Changes to a minibinder for an AtuA-like protein

The target is an AtuA-like ferredoxin-fold domain-containing protein.

Target sequence: MTAATVPTVILRLLAHARTGDKGRTLTVAVVARHAADYPTLRDHLTPAVVREHLKARVTGAVRRYEMPSTATLLFLCERDPTDTVTTSLHRDRHGKTLSGDLLDLPVPLTQTDRNQHSEAP

Starting binder: SEPMLAELIFPATEWVGFFKDESDYFLRKVLIDLRDLMRMYLGSKDAKRRFIQATIDTFRELGLDVNLVYEVFREDIENN

Folding the sequences together gives this model.
Amino acid sequence: MTAATVPTVILRLLAHARTGDKGRTLTVAVVARHAADYPTLRDHLTPAVVREHLKARVTGAVRRYEMPSTATLLFLCERDPTDTVTTSLHRDRHGKTLSGDLLDLPVPLTQTDRNQHSEAP
Amino acid sequence: SEPMLAELIFPATEWVGFFKDESDYFLRKVLIDLRDLMRMYLGSKDAKRRFIQATIDTFRELGLDVNLVYEVFREDIENN
């Protein structure tokens, strides 16, 4: 690894996530595996970043709510009233949920308040 | 209209299910987060009452201790 690049990890290593579907709202909870990683997730998982990563499946606005006592970020994905269910309401045919897609997101590790040692030798 | 705001945060009451196997200590943290969301985003006493009732209903449906909800939401229940 070069010292010139910011290290990244895939979100799945920092968090787990679940998808819910209530009427017109698709929800994704992202829960930090360790409370110390919550600020990193909060700072990097903006609504814009999440919407861009999920744009193949999410057509409406993404709102974020913070649940800091449980180190959780809740993303609520609104649908356009004219939108169909083609992109968003259920597992794709490979069994992958919206949260599974989100967990593939790369996360830069730029904060000093997290574990600095690398798992890679 | 404003059904999107109320609709958006009410699904959060079902997030308890992610934590159904956790300790009472952790479940209280979940409830504190839900209470804070309710206080932050719901302005009317009626909307708050409905949010609290949805939380109670979810705890009951999952077999969780409803007394935890009454403990965390006590001030909001007593002020309704």

Every structure and every effect on binding described here is a computed prediction, not a measurement.

The first design makes the change E7R in the binder's first helix, where Glu7 only grazes the target's Lys22 and Thr25. It is expected to leave the complex about as strong as before, so the starting design stays. The binder shifts, and Arg7 forms a salt bridge with target Glu78 but lies near target Arg63, so attraction and repulsion may cancel.

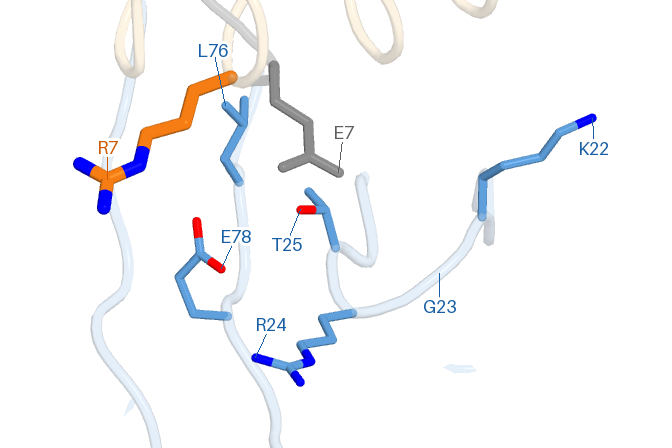
E7R near target Lys22, Thr25 and Glu78, with the old side chain gray, the new one orange and target residues blue. Only one of the repeated predictions is pictured each time, with dashes for its possible hydrogen bonds; the text counts only contacts that most of the models share.

E7P replaces the same lightly engaged glutamate. All told, this variant is predicted to bind much like the start, and it is set aside. The binder shifts and Pro7 brushes target Arg63, Tyr65 and Leu76. Proline can strain a helix, but new contacts from binder Met4 and Phe10 may compensate.

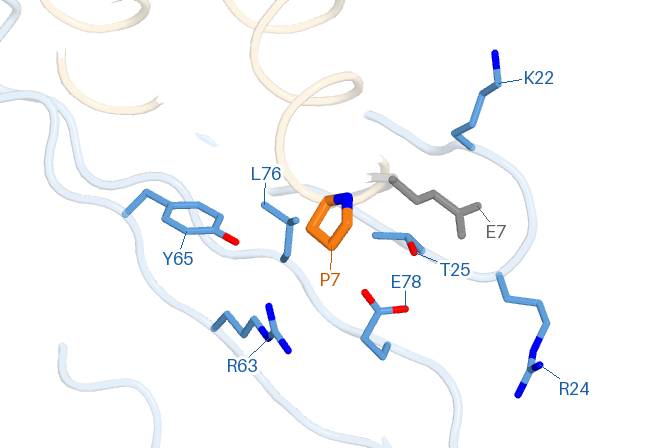
E7P near target Arg63, Tyr65 and Leu76.

Y41F removes the hydroxyl from Tyr41, which rests against target Tyr65 from the binder's second helix. With it in place, predicted binding is worse than at the start, so tyrosine stays. The hydroxyl may matter, but the variant's placement is too uncertain to show why.

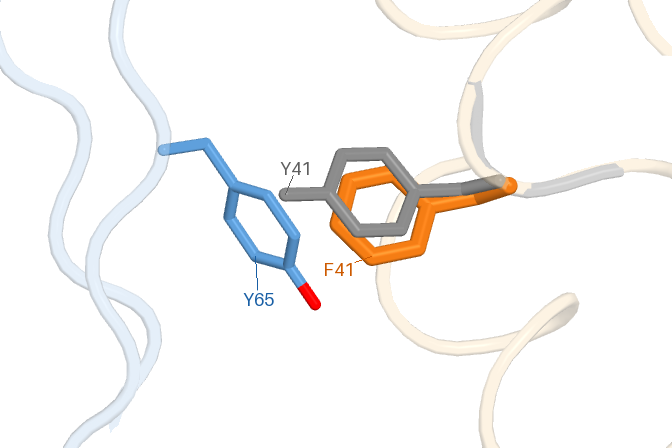
Y41F laid onto the earlier pose, beside target Tyr65.

D33N alters the second helix, where Asp33 contacts target Met67, Pro68 and Ser69 and hydrogen-bonds to the backbone and side chains of target Ser69 and Thr70. Its predicted affinity comes out far behind the start's, and it is dropped. No reliable complex emerges. Asparagine loses the charge and trades an acceptor oxygen for a donor group, probably disrupting those bonds.

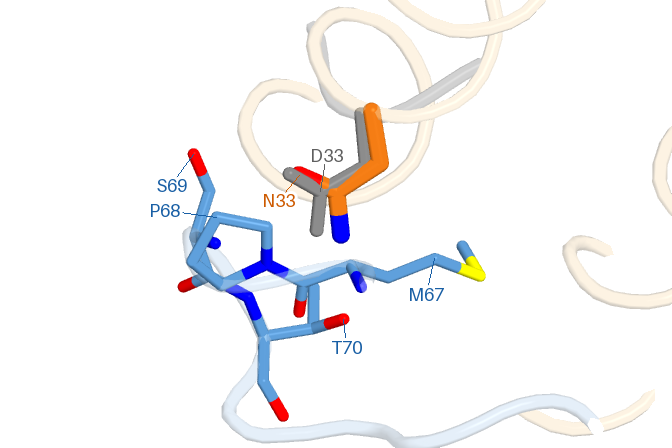
D33N laid onto the earlier pose, beside target Met67, Pro68, Ser69 and Thr70.

W15F shrinks Trp15, a first-helix residue lying against target Ala29 and Leu74. The prediction is a large improvement, making this the best design so far, and W15F is carried forward. Phe15 keeps both contacts and adds target Thr27 and Val28, suggesting that the smaller ring fits more snugly against the target's strands.

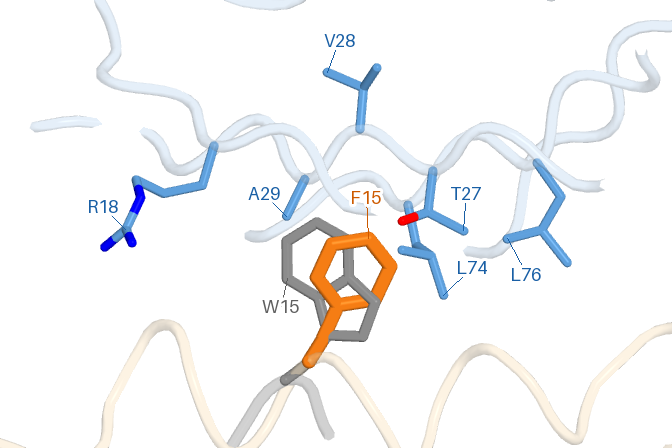
W15F among target Thr27, Val28, Ala29 and Leu74.

D33I puts isoleucine in place of the binder aspartate that bonds to target Ser69 and Thr70. This binder is expected to hold the target far less avidly than the best design so far, and it is discarded. Its position is unresolved, but a hydrocarbon side chain cannot make those hydrogen bonds, which likely explains the loss.

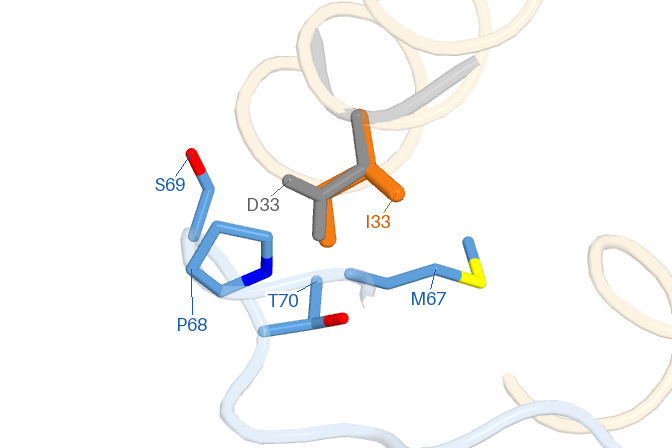
D33I laid onto the earlier pose, near target Ser69 and Thr70.

F26V trims Phe26, which leans on target Thr70 from the second helix. The change is expected to weaken the complex and is not kept. Val26 hardly reaches that threonine, so it presumably covers less of the target's surface.

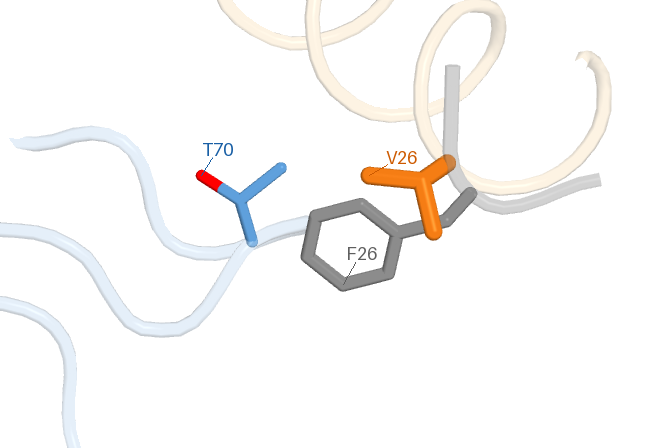
F26V beside target Thr70.

L34K puts a charge in the second helix, where Leu34 just brushes target Met67. All told, the variant is predicted to bind more weakly, so leucine stays. Lys34 finds no lasting partner, the binder shifts, and its Glu14 and Phe15 lose target Lys22 and Leu74, respectively. The leucine may help hold the binder's helices in position.

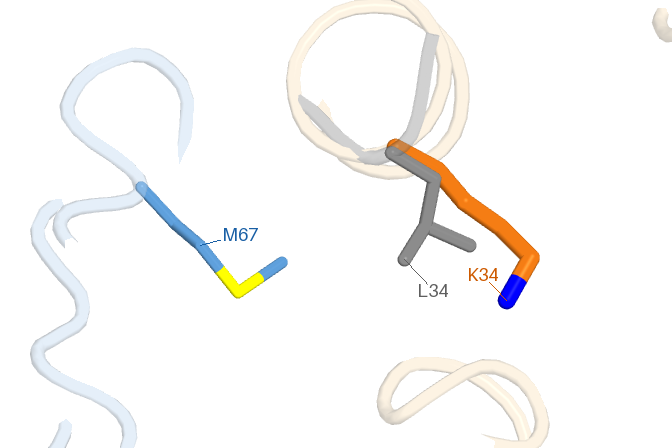
L34K beside target Met67.

I9F enlarges Ile9, a first-helix residue touching target Tyr65. With it in place, modelled binding is about as good as in the best design so far, which stands. Phe9 has no stable target contact, and binder Phe15 loses target Leu74. The contacts do not explain why these losses cost so little.

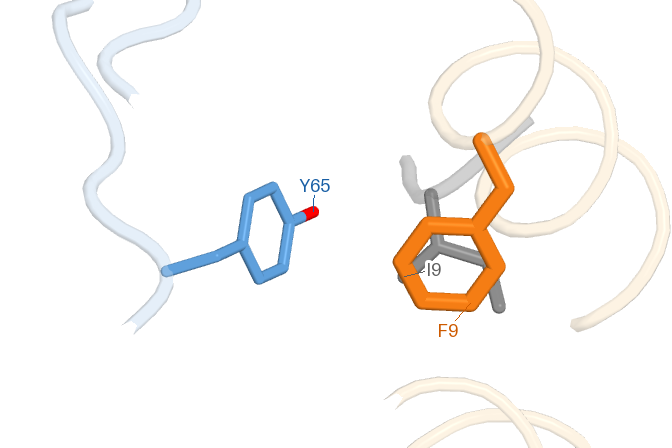
I9F beside target Tyr65.

V30E replaces Val30, which sits against target Thr70 from the second helix. Its predicted affinity comes out far behind that of the best design so far, and valine is retained. No dependable structure results, though burying a longer, charged side chain here would plausibly be costly.

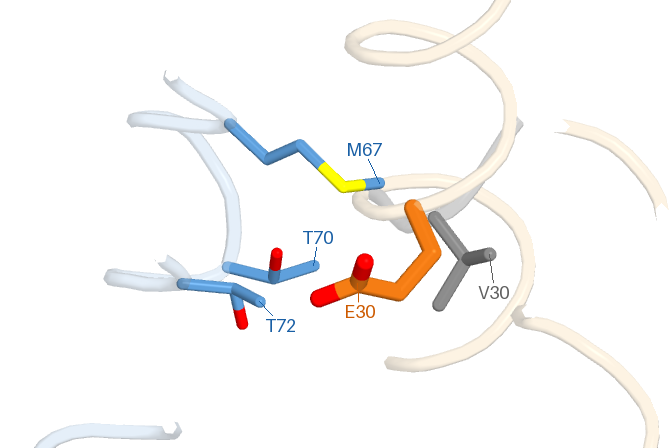
V30E laid onto the earlier pose, near target Met67, Thr70 and Thr72.

F18Y adds a hydroxyl to Phe18, a first-helix residue contacting target Arg18, Thr19 and Ala29. The prediction is an impairment, so the change is dropped. Tyr18 lies against target Arg18 and Gly20 and hydrogen-bonds to both and to target Thr27. Those bonds may not repay the cost of taking the hydroxyl out of water and reseating the ring.

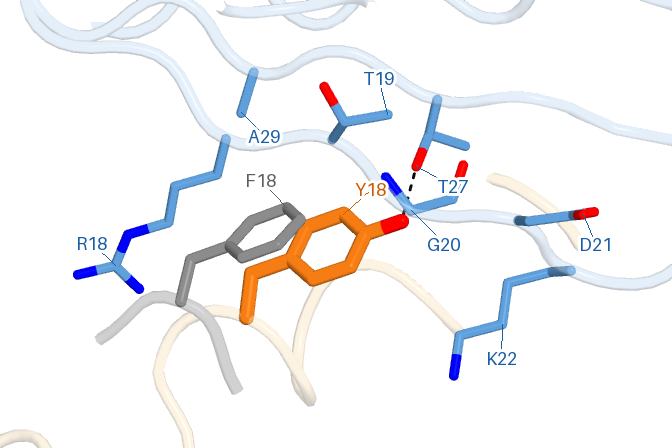
F18Y among target Arg18, Gly20, Thr27 and Ala29.

K29H changes Lys29, which touches target Ser69 from the second helix. This binder is expected to bind less avidly than the best design so far, so lysine stays. His29 touches the same serine, leaving the difference unexplained by contacts.

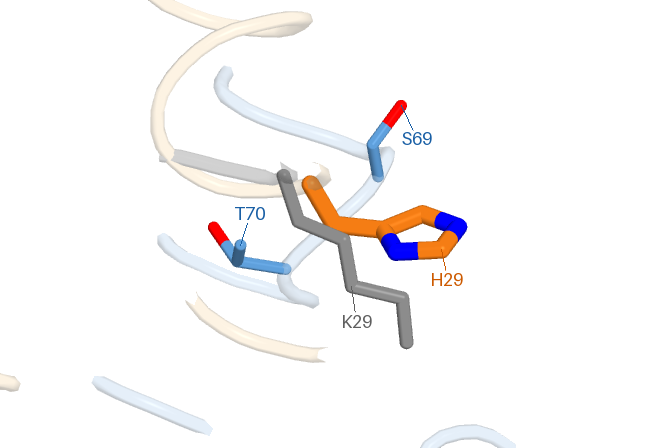
K29H near target Ser69 and Thr70.

F18V removes the binder ring that meets target Arg18, Thr19 and Ala29. It is expected to weaken the complex greatly and is rejected. Val18 keeps only the arginine contact, probably because it is too short to fill the ring's space.

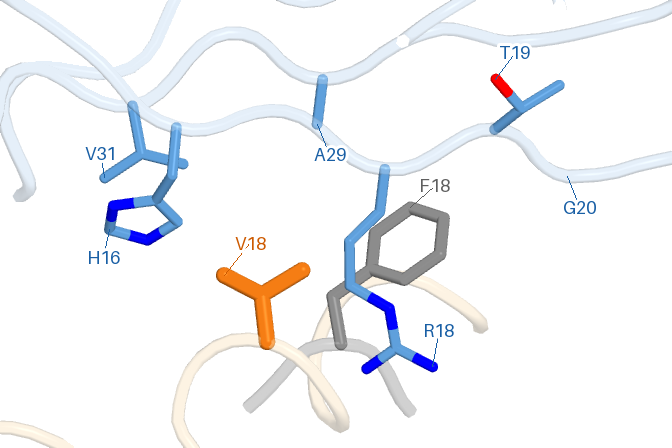
F18V among target Arg18, Thr19 and Ala29.

D33T substitutes threonine for the binder aspartate bonded to target Ser69 and Thr70. All told, the variant is predicted to bind far more weakly, and aspartate stays. The binder cannot be placed with confidence. As with asparagine, polarity seems insufficient without the carboxylate's charge and geometry.

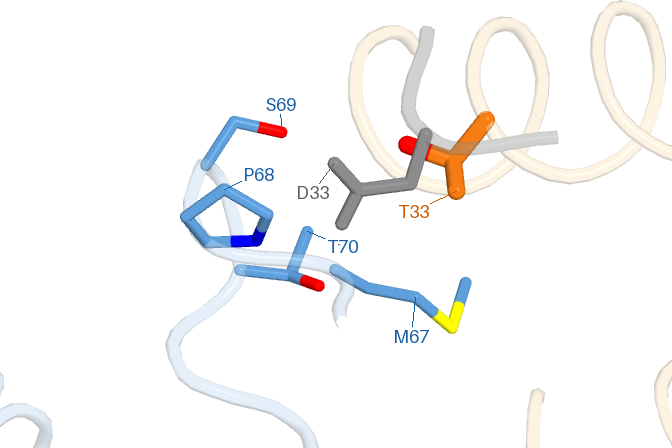
D33T laid onto the earlier pose, near target Ser69 and Thr70.

T13Q changes Thr13, a first-helix residue with no consistent target contact. With it in place, the target is predicted to be engaged better than by the best design so far, and T13Q is carried forward with W15F. Gln13 also lacks a steady partner, but binder Pro11 gains target Tyr65 and binder Ile32 gains target Ser69. The benefit may be indirect, since glutamine suits a helix better than threonine does.

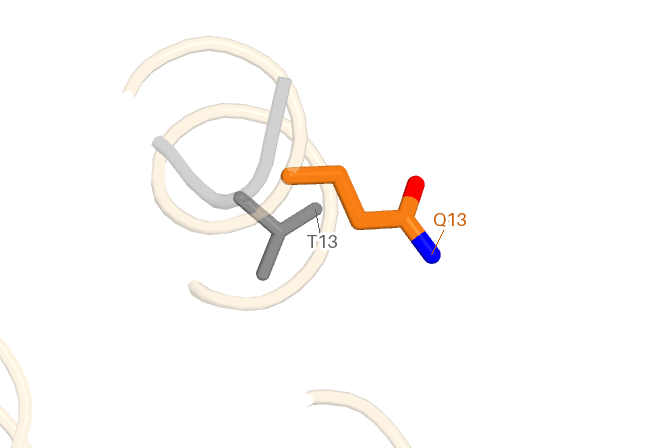
T13Q, with no target residue close enough to be drawn.

F18D replaces binder Phe18, which now contacts target Arg18, Thr19, Gly20, Thr27, Ala29 and Leu74 and makes a backbone hydrogen bond to that arginine. Its predicted affinity comes out far behind that of the best design so far, and it is not kept. Asp18 forms a salt bridge with target Arg18 but loses the other partners, and binder Phe15 loses target Thr70. The charge pair apparently cannot replace the ring's broad packing.

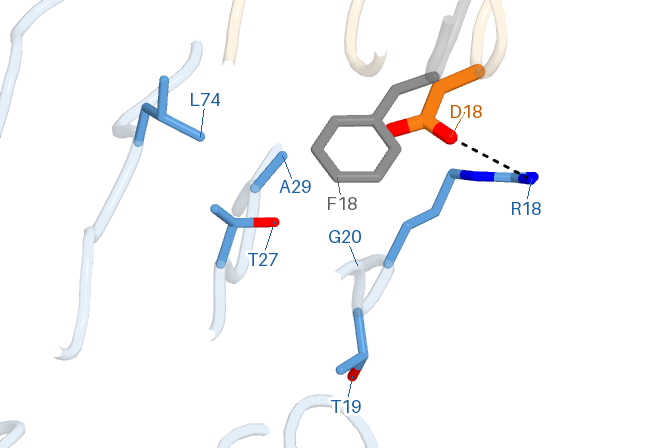
F18D among target Arg18, Thr27, Ala29 and Leu74.

The best design overall carries W15F and T13Q, and it is predicted to bind far better than the start.

Final binder: SEPMLAELIFPAQEFVGFFKDESDYFLRKVLIDLRDLMRMYLGSKDAKRRFIQATIDTFRELGLDVNLVYEVFREDIENN

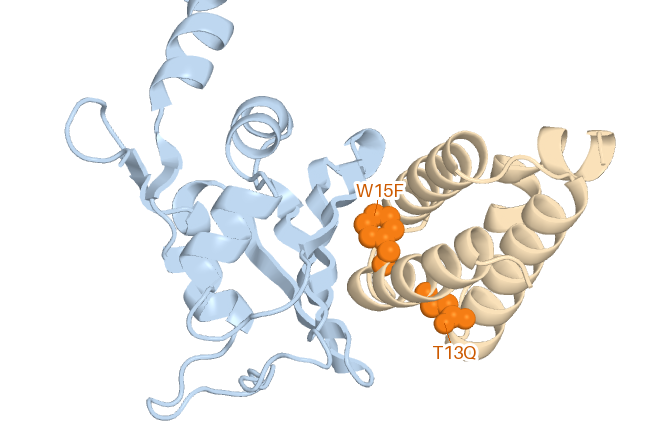
The final complex, with the target pale blue, the binder pale orange and side chains that differ from the start as orange spheres.

The predictions favor phenylalanines at binder positions 15 and 18, facing the target's strands. In the final design, Phe15 meets target Met67, Thr70, Thr72 and Leu74, while Phe18 covers the patch around target Arg18 and Thr27. Tryptophan at 15 and tyrosine, valine or aspartate at 18 all fare worse, even where new polar bonds form.

On the binder's second helix, the predictions strongly favor Asp33, hydrogen-bonded to target Ser69 and Thr70, over asparagine, isoleucine or threonine. Around it they prefer the nonpolar Phe26 and Val30 against target Thr70, Lys29 against target Ser69, and Tyr41 against target Tyr65. They argue against valine at 26, histidine at 29, glutamate at 30, lysine at 34 and phenylalanine at 41. Binder positions 7 and 9 tolerate the changes tried, and position 13 favors glutamine over threonine without any steady target contact of its own.